Design review of a minibinder against an archaeal PadR family regulator

The starting design was a helical minibinder of 63 residues, modelled against a PadR family transcriptional regulator from Archaea. All structures and binding effects described here were computed, and none was measured.

Target sequence: MPRGRKPYSIVRKRIIDILFLLGKAYGYEVYKIYNHVFPKVSQRLIYYHLRKGAALGEIKINKITKESGNFSWGDSAEKIYYEIGENANPRINLCVKKYLKKIGRL

Starting design: DDENFLADMDFKDVDEMRDFIREQLRHGQSPREVRRSIRRMLRHGDLSRAQRRLGRRMLRRLQ

Modelled complex:
Amino acid sequence: MPRGRKPYSIVRKRIIDILFLLGKAYGYEVYKIYNHVFPKVSQRLIYYHLRKGAALGEIKINKITKESGNFSWGDSAEKIYYEIGENANPRINLCVKKYLKKIGRL
Amino acid sequence: DDENFLADMDFKDVDEMRDFIREQLRHGQSPREVRRSIRRMLRHGDLSRAQRRLGRRMLRRLQ
């Protein structure tokens, strides 16, 4: 039984390829791009894999405080954006690249 | 796809629903887009009475 082998996920692999071409992105941006390029997945699944990729070192989490808006219901000024991490093995995904050029992000 | 849409609305309890809505905001979804998401949950979700109350409360707070 192999030890130390990372669990494979095609969804997380595609997320990493998206981040690679974008450089950095909010989770919602990743979700929208994913569902335009690949068979659709749920928003919760995208956010799960962003968190799991961060735990595995494949994805880097960055937190910023963006706005001092109205937070009477909570302290939700924090925003999270992502980029590839040290353990990522990204590739130039041609379908992602074509879409990003089409929408002006490349 | 109906299955992915329903998966986003299958909440174990009120706390899981609240956490997901907060997560949408944290991931860069605007208050306007999050309100749309909540209205979709209320319209199509199989929500408990408590979850529906949370959804309506959060719609008021995000205006």
């Amino acid at each position: 039984m192999p030890r130390g082998r990372k669990p494979y996920s095609i969804v997380r692999k595609r997320i990493i390829d998206i981040l690679f071409l974008l450089g950095k992105a909010y989770g919602y941006e990743v979700y929208k791009i994913y569902n335009h390029v690949f068979p659709k997945v749920s928003q919760r699944l995208i956010y799960y894999h962003l968190r799991k990729g961060a735990a595995l070192g494949e994805i880097k989490i960055n937190k910023i405080t963006k706005e001092s808006g109205n937070f009477s219901w909570g302290d939700s000024a924090e925003k999270i954006y992502y980029e590839i991490g040290e353990n990522a093995n990204p590739r130039i995904n041609l379908c992602v690249k074509k879409y990003l050029k089409k929408i002006g992000r490349l | 796809d109906d299955e992915n849409f329903l998966a986003d609305m299958d909440f174990k309890d009120v706390d899981e629903m609240r956490d997901f809505i907060r997560e949408q905001l944290r991931h860069g979804q605007s208050p306007r887009e999050v309100r749309r998401s909540i209205r979709r949950m209320l319209r199509h979700g199989d929500l408990s009475r408590a979850q529906r109350r949370l959804g309506r409360r959060m719609l008021r707070r995000l205006q």

The binder's first helix lay against target residues 41 to 44, and binder D8, D10, F11, E16 and F20 surrounded target R44. The second helix ran past target Y47 and R51 and ended at binder H27, among target G27, Y28, Y47 and Y82. Binder Q29 and E33 touched target Y28, while the second and fourth helices met the target loop carrying W73. Each mutant was compared with its parent, the best design at that point.

The first mutant combined N to D at position 4 with R to E at position 22, and was predicted to weaken binding greatly. Binder N4 had touched target V41 and S42, hydrogen bonding to the S42 backbone, and binder R22 had lain against target W73 and bonded to its backbone. The mutant could not be placed reliably, and neither new acid could be blamed alone.

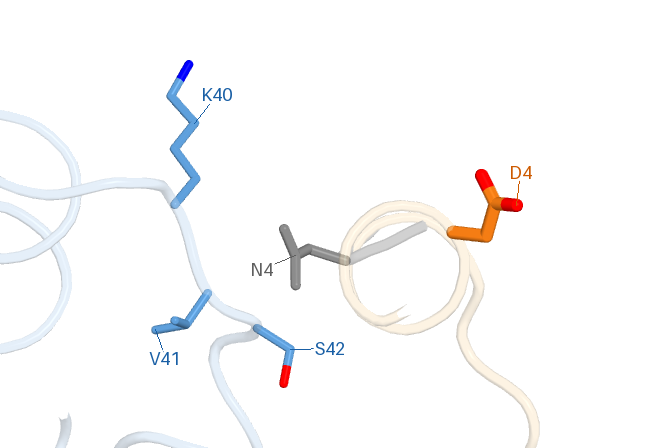
N to D at position 4, overlaid on the parent's pose by target K40, V41 and S42, with the old side chain gray, the new one orange and target residues blue. Only one of the repeated predictions is pictured each time, with dashes for its possible hydrogen bonds; the discussion ignores those that don't recur across predictions.

L to T at position 25 scored far below the parent. Threonine kept the backbone hydrogen bond to target K79 but touched F71 instead of W73. Binder P31 also met F71, while binder E23 lost target Y47 and R51. The smaller, more polar side chain may have let the interface shift.

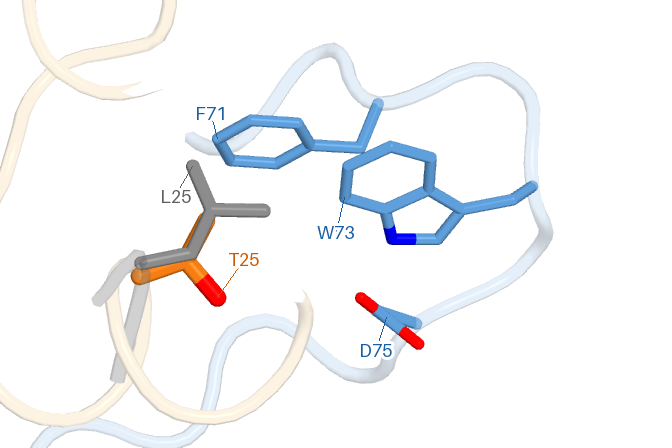
L to T at position 25, with target F71, W73 and D75.

With E to R at position 23, predicted binding fell sharply. Glutamate had rested against target Y47 and formed a salt bridge with R51, whereas arginine found no lasting partner. Repulsion from R51 plausibly kept it away from Y47 too.

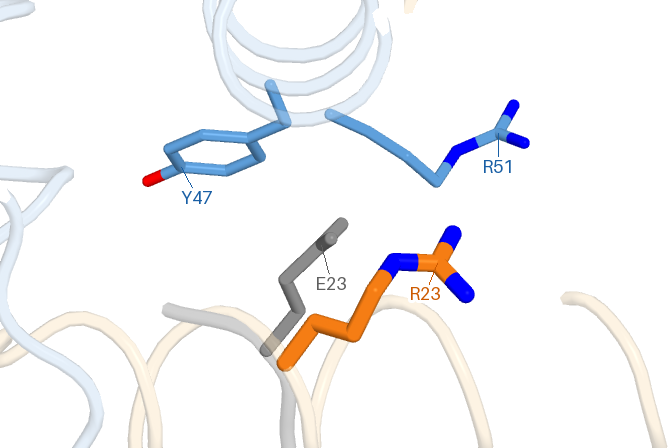
E to R at position 23, with target Y47 and R51.

Q to V at position 29 was predicted to weaken binding. Valine still touched target Y28 but could not make glutamine's hydrogen bond to Q43. Its short, branched side chain may have offered too little in exchange.

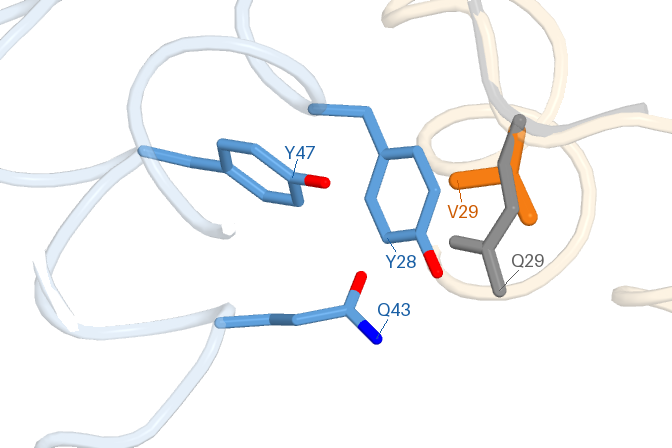
Q to V at position 29, with target Y28, Q43 and Y47.

E to Y at position 33 scored far lower than the parent. Glutamate had leaned on target Y28, and with tyrosine the complex had no dependable arrangement. The ring may have been too bulky, though no contacts were available to confirm this.

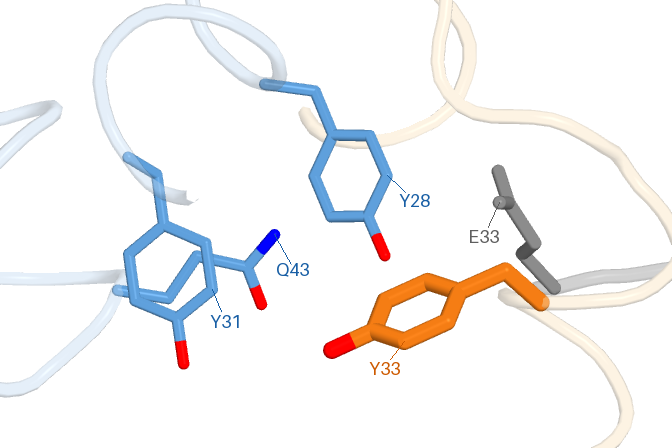
E to Y at position 33, overlaid on the parent's pose by target Y28, Y31 and Q43.

Pairing N to E at position 4 with L to D at position 25 brought a large predicted loss of binding. These residues had contacted target V41 and S42, and W73 and K79, respectively, and the mutant's placement was uncertain. Aspartate would be a poor substitute for leucine against a tryptophan ring, but its effect was not isolated.

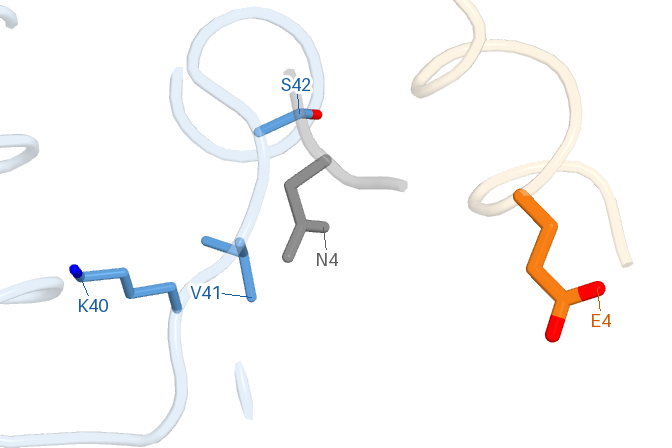
N to E at position 4, overlaid on the parent's pose by target K40, V41 and S42.

E to L at position 23 was predicted to strengthen binding, and this mutant became the parent. Leucine kept the contact with target Y47 and gave up the salt bridge to R51. Binder H27 gained contact with target I80, although binder R26 came near the like charge of target K63. Taken with the arginine result, this suggested that nonpolar contact with Y47 was worth more than the charge pair.

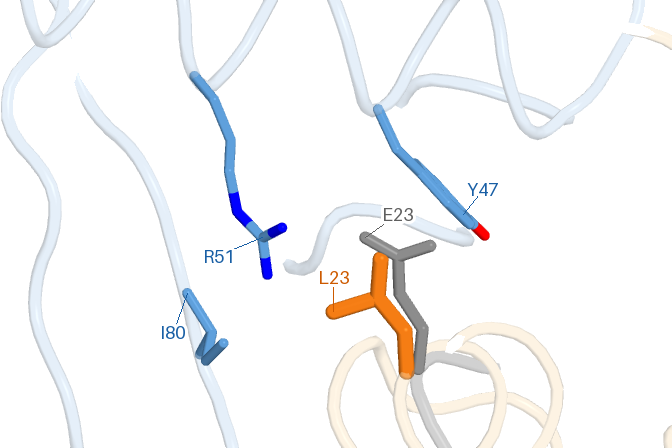
E to L at position 23, with target Y47, R51 and I80.

D to T at position 10 together with Q to M at position 29 scored above the parent, and both mutations were carried forward. Threonine preserved the backbone hydrogen bond to target R44. Methionine stayed against target Y28 without bonding to Q43, so that bond was dispensable in this pair. Binder L25 picked up contact with target W73, and binder H27 gained a backbone bond to target G27 while losing I80. Long, flexible methionine may fit the Y28 ring better than valine did, but neither mutation could be credited alone.

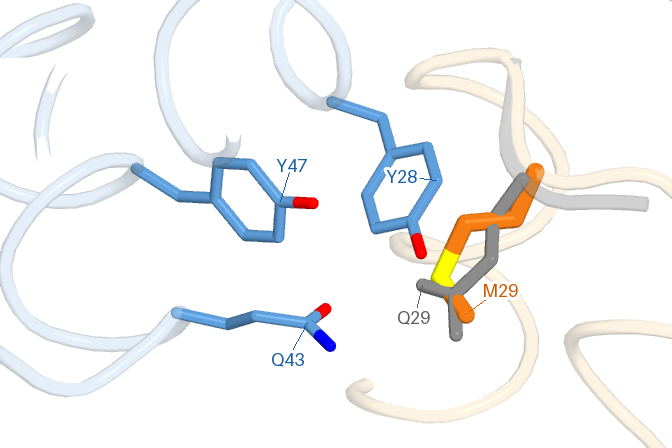
Q to M at position 29, with target Y28, Q43 and Y47.

H to N at position 27 with H to Y at position 44 left predicted binding about unchanged, so the parent stayed. Asparagine reproduced histidine's backbone bonds to target G27 and Y28, its contacts with G27, Y47 and Y82, and its hydrogen bond to Y82. Binder position 44 had no persistent contact with the target in either form.

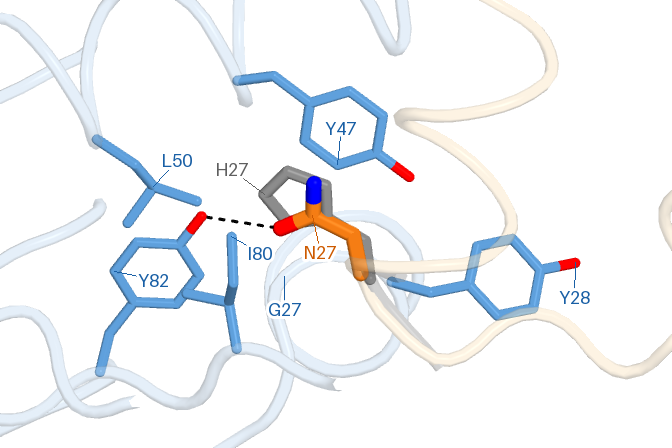
H to N at position 27, with target G27, Y28, Y47, L50, I80 and Y82.

On its own, H to N at position 27 scored level with the parent and was not adopted. The same contacts survived, suggesting that a compact hydrogen-bonding side chain sufficed, with or without a ring. The comparison also implied that tyrosine at binder position 44 had done little.

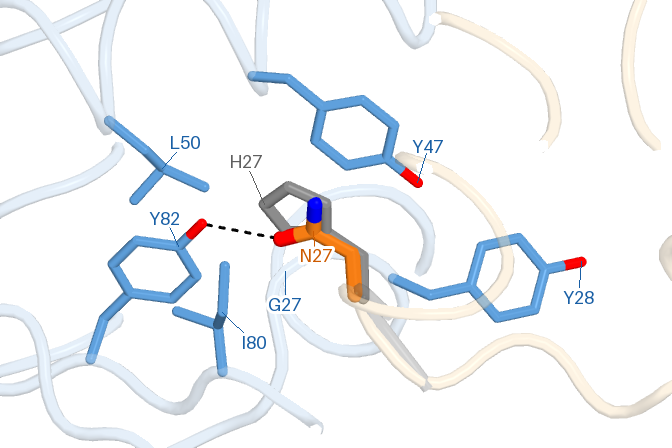
H to N at position 27 as a single mutation, with target G27, Y28, Y47, L50, I80 and Y82.

D to Q at position 8 was predicted to weaken binding severely. Aspartate had sat against target S42 and Q43 and hydrogen bonded to the backbone of Q43 and R44, while glutamine held none of these contacts. A short carboxylate is well suited to accepting bonds from backbone NH groups at the start of a helix, which was probably its role here.

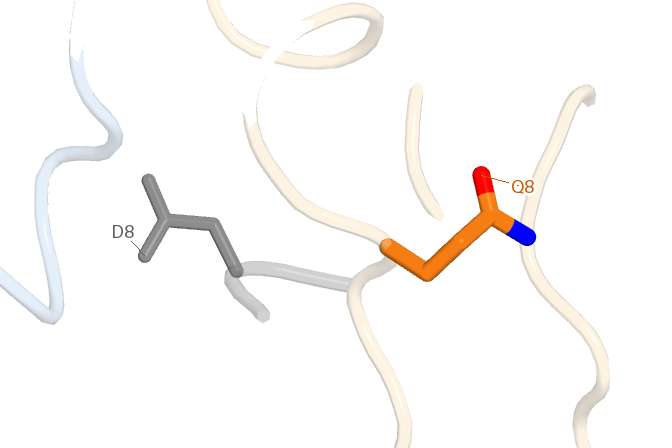
D to Q at position 8, with the parent binder overlaid on the new pose and no target residue near enough to draw.

D to M at position 8 also scored far below the parent. Methionine touched target S42, Q43 and R44 but made neither hydrogen bond to the backbone. Filling the space was evidently no substitute for aspartate's polar interactions.

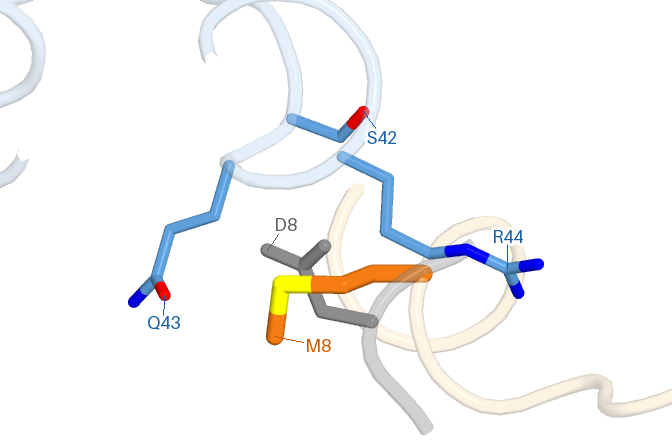
D to M at position 8, with target S42, Q43 and R44.

For H to Q at position 27 with M to Y at position 29, the predicted loss was large. Binder H27 had nestled among target G27, Y28, Y47 and Y82, with binder M29 on target Y28, and the mutant yielded no trustworthy placement. Glutamine's reach or tyrosine's bulk may have disturbed this patch, but the two could not be separated.

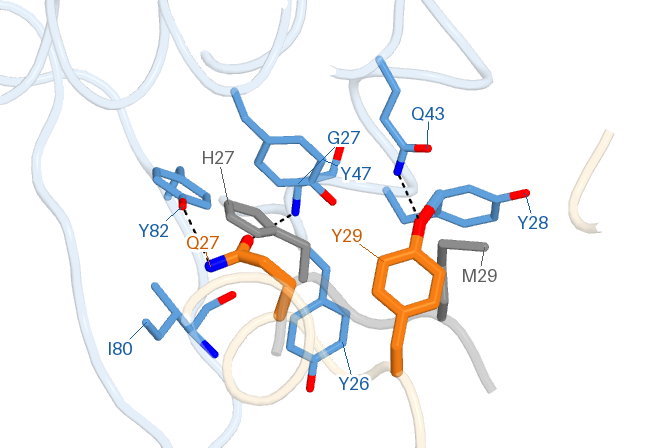
H to Q at position 27 and M to Y at position 29, with target Y26, G27, Y28, Q43, Y47, I80 and Y82.

D to L at position 8 plus L to Q at position 62 fell far below the parent in score. Leucine lost aspartate's contacts, and binder A7 lost its backbone bond to target R44. Binder Q62 lay against target W73, which L62 had only grazed, and binder V34, R35 and M58 also engaged it. The other results at position 8 made the missing aspartate the likelier cause.

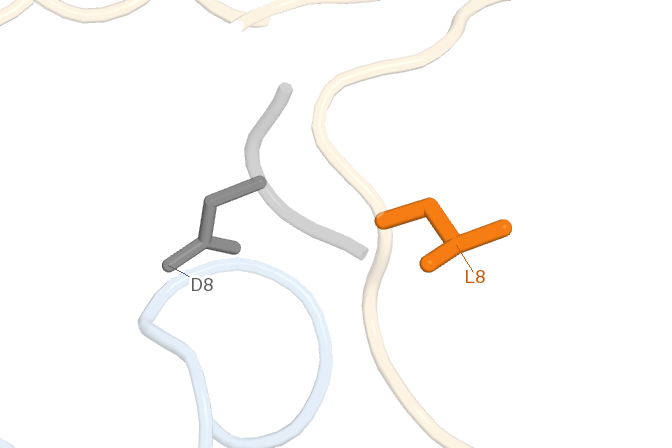
D to L at position 8, with the parent binder overlaid on the new pose and no target residue near enough to draw.

T to S at position 10 and Q to L at position 24 were together predicted to weaken binding. Serine kept the backbone bond to target R44. Leucine lost glutamine's hydrogen bond to target Q43 and only brushed Q43 and Y47, and binder F20 lost contact with both. This pointed toward position 24, without isolating it.

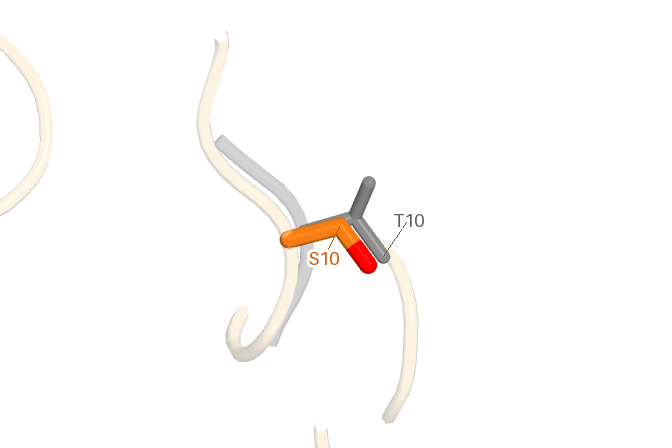
T to S at position 10, with no target residue near enough to draw.

G to E at position 28 with M to E at position 29 scored far beneath the parent. Binder G28 had only skimmed target Y26 and Y28, whereas E28 lay against Y26 and formed a salt bridge with K66. Binder E29 touched target Y28 and bonded to Q43, but binder H27 lost its backbone bond to target G27. The added contacts did not explain the drop, though replacing a loop glycine may have strained the turn after the second helix.

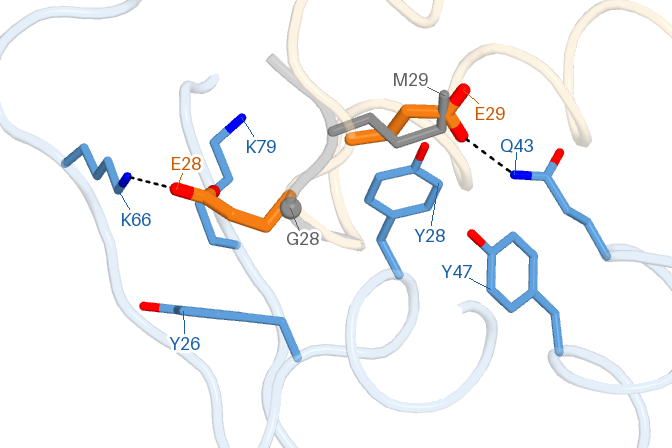
G to E at position 28 and M to E at position 29, with target Y26, Y28, Q43, Y47, K66 and K79.

The best design carried D to T at position 10, E to L at position 23 and Q to M at position 29. It scored above the starting design, and its interface was predicted with confidence.

Final design: DDENFLADMTFKDVDEMRDFIRLQLRHGMSPREVRRSIRRMLRHGDLSRAQRRLGRRMLRRLQ

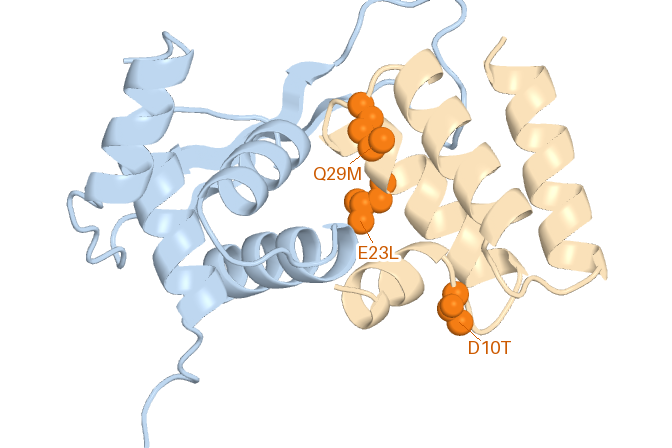
The whole final complex, with the target pale blue, the binder pale orange and side chains that differ from the start as orange spheres.

Overall, the predictions favored aspartate at binder position 8, bonded to the backbone of target Q43 and R44, with binder F11, E16 and F20 around R44. They favored leucine at binder position 23 against target Y47, leucine at 25 against W73, and histidine or asparagine at 27 beside Y82. Methionine at 29 against target Y28 was favored in company with threonine at 10. Less directly, they supported keeping binder R22, Q24 and G28, along with the backbone bond between binder R26 and target I80.

The predictions disfavored longer or nonpolar replacements at position 8, a positive charge at 23, small polar residues at 25, valine at 29 and tyrosine at 33. Added salt bridges or hydrogen bonds were no guarantee of a predicted gain, and both improvements kept the binder against a target tyrosine while giving up a polar bond.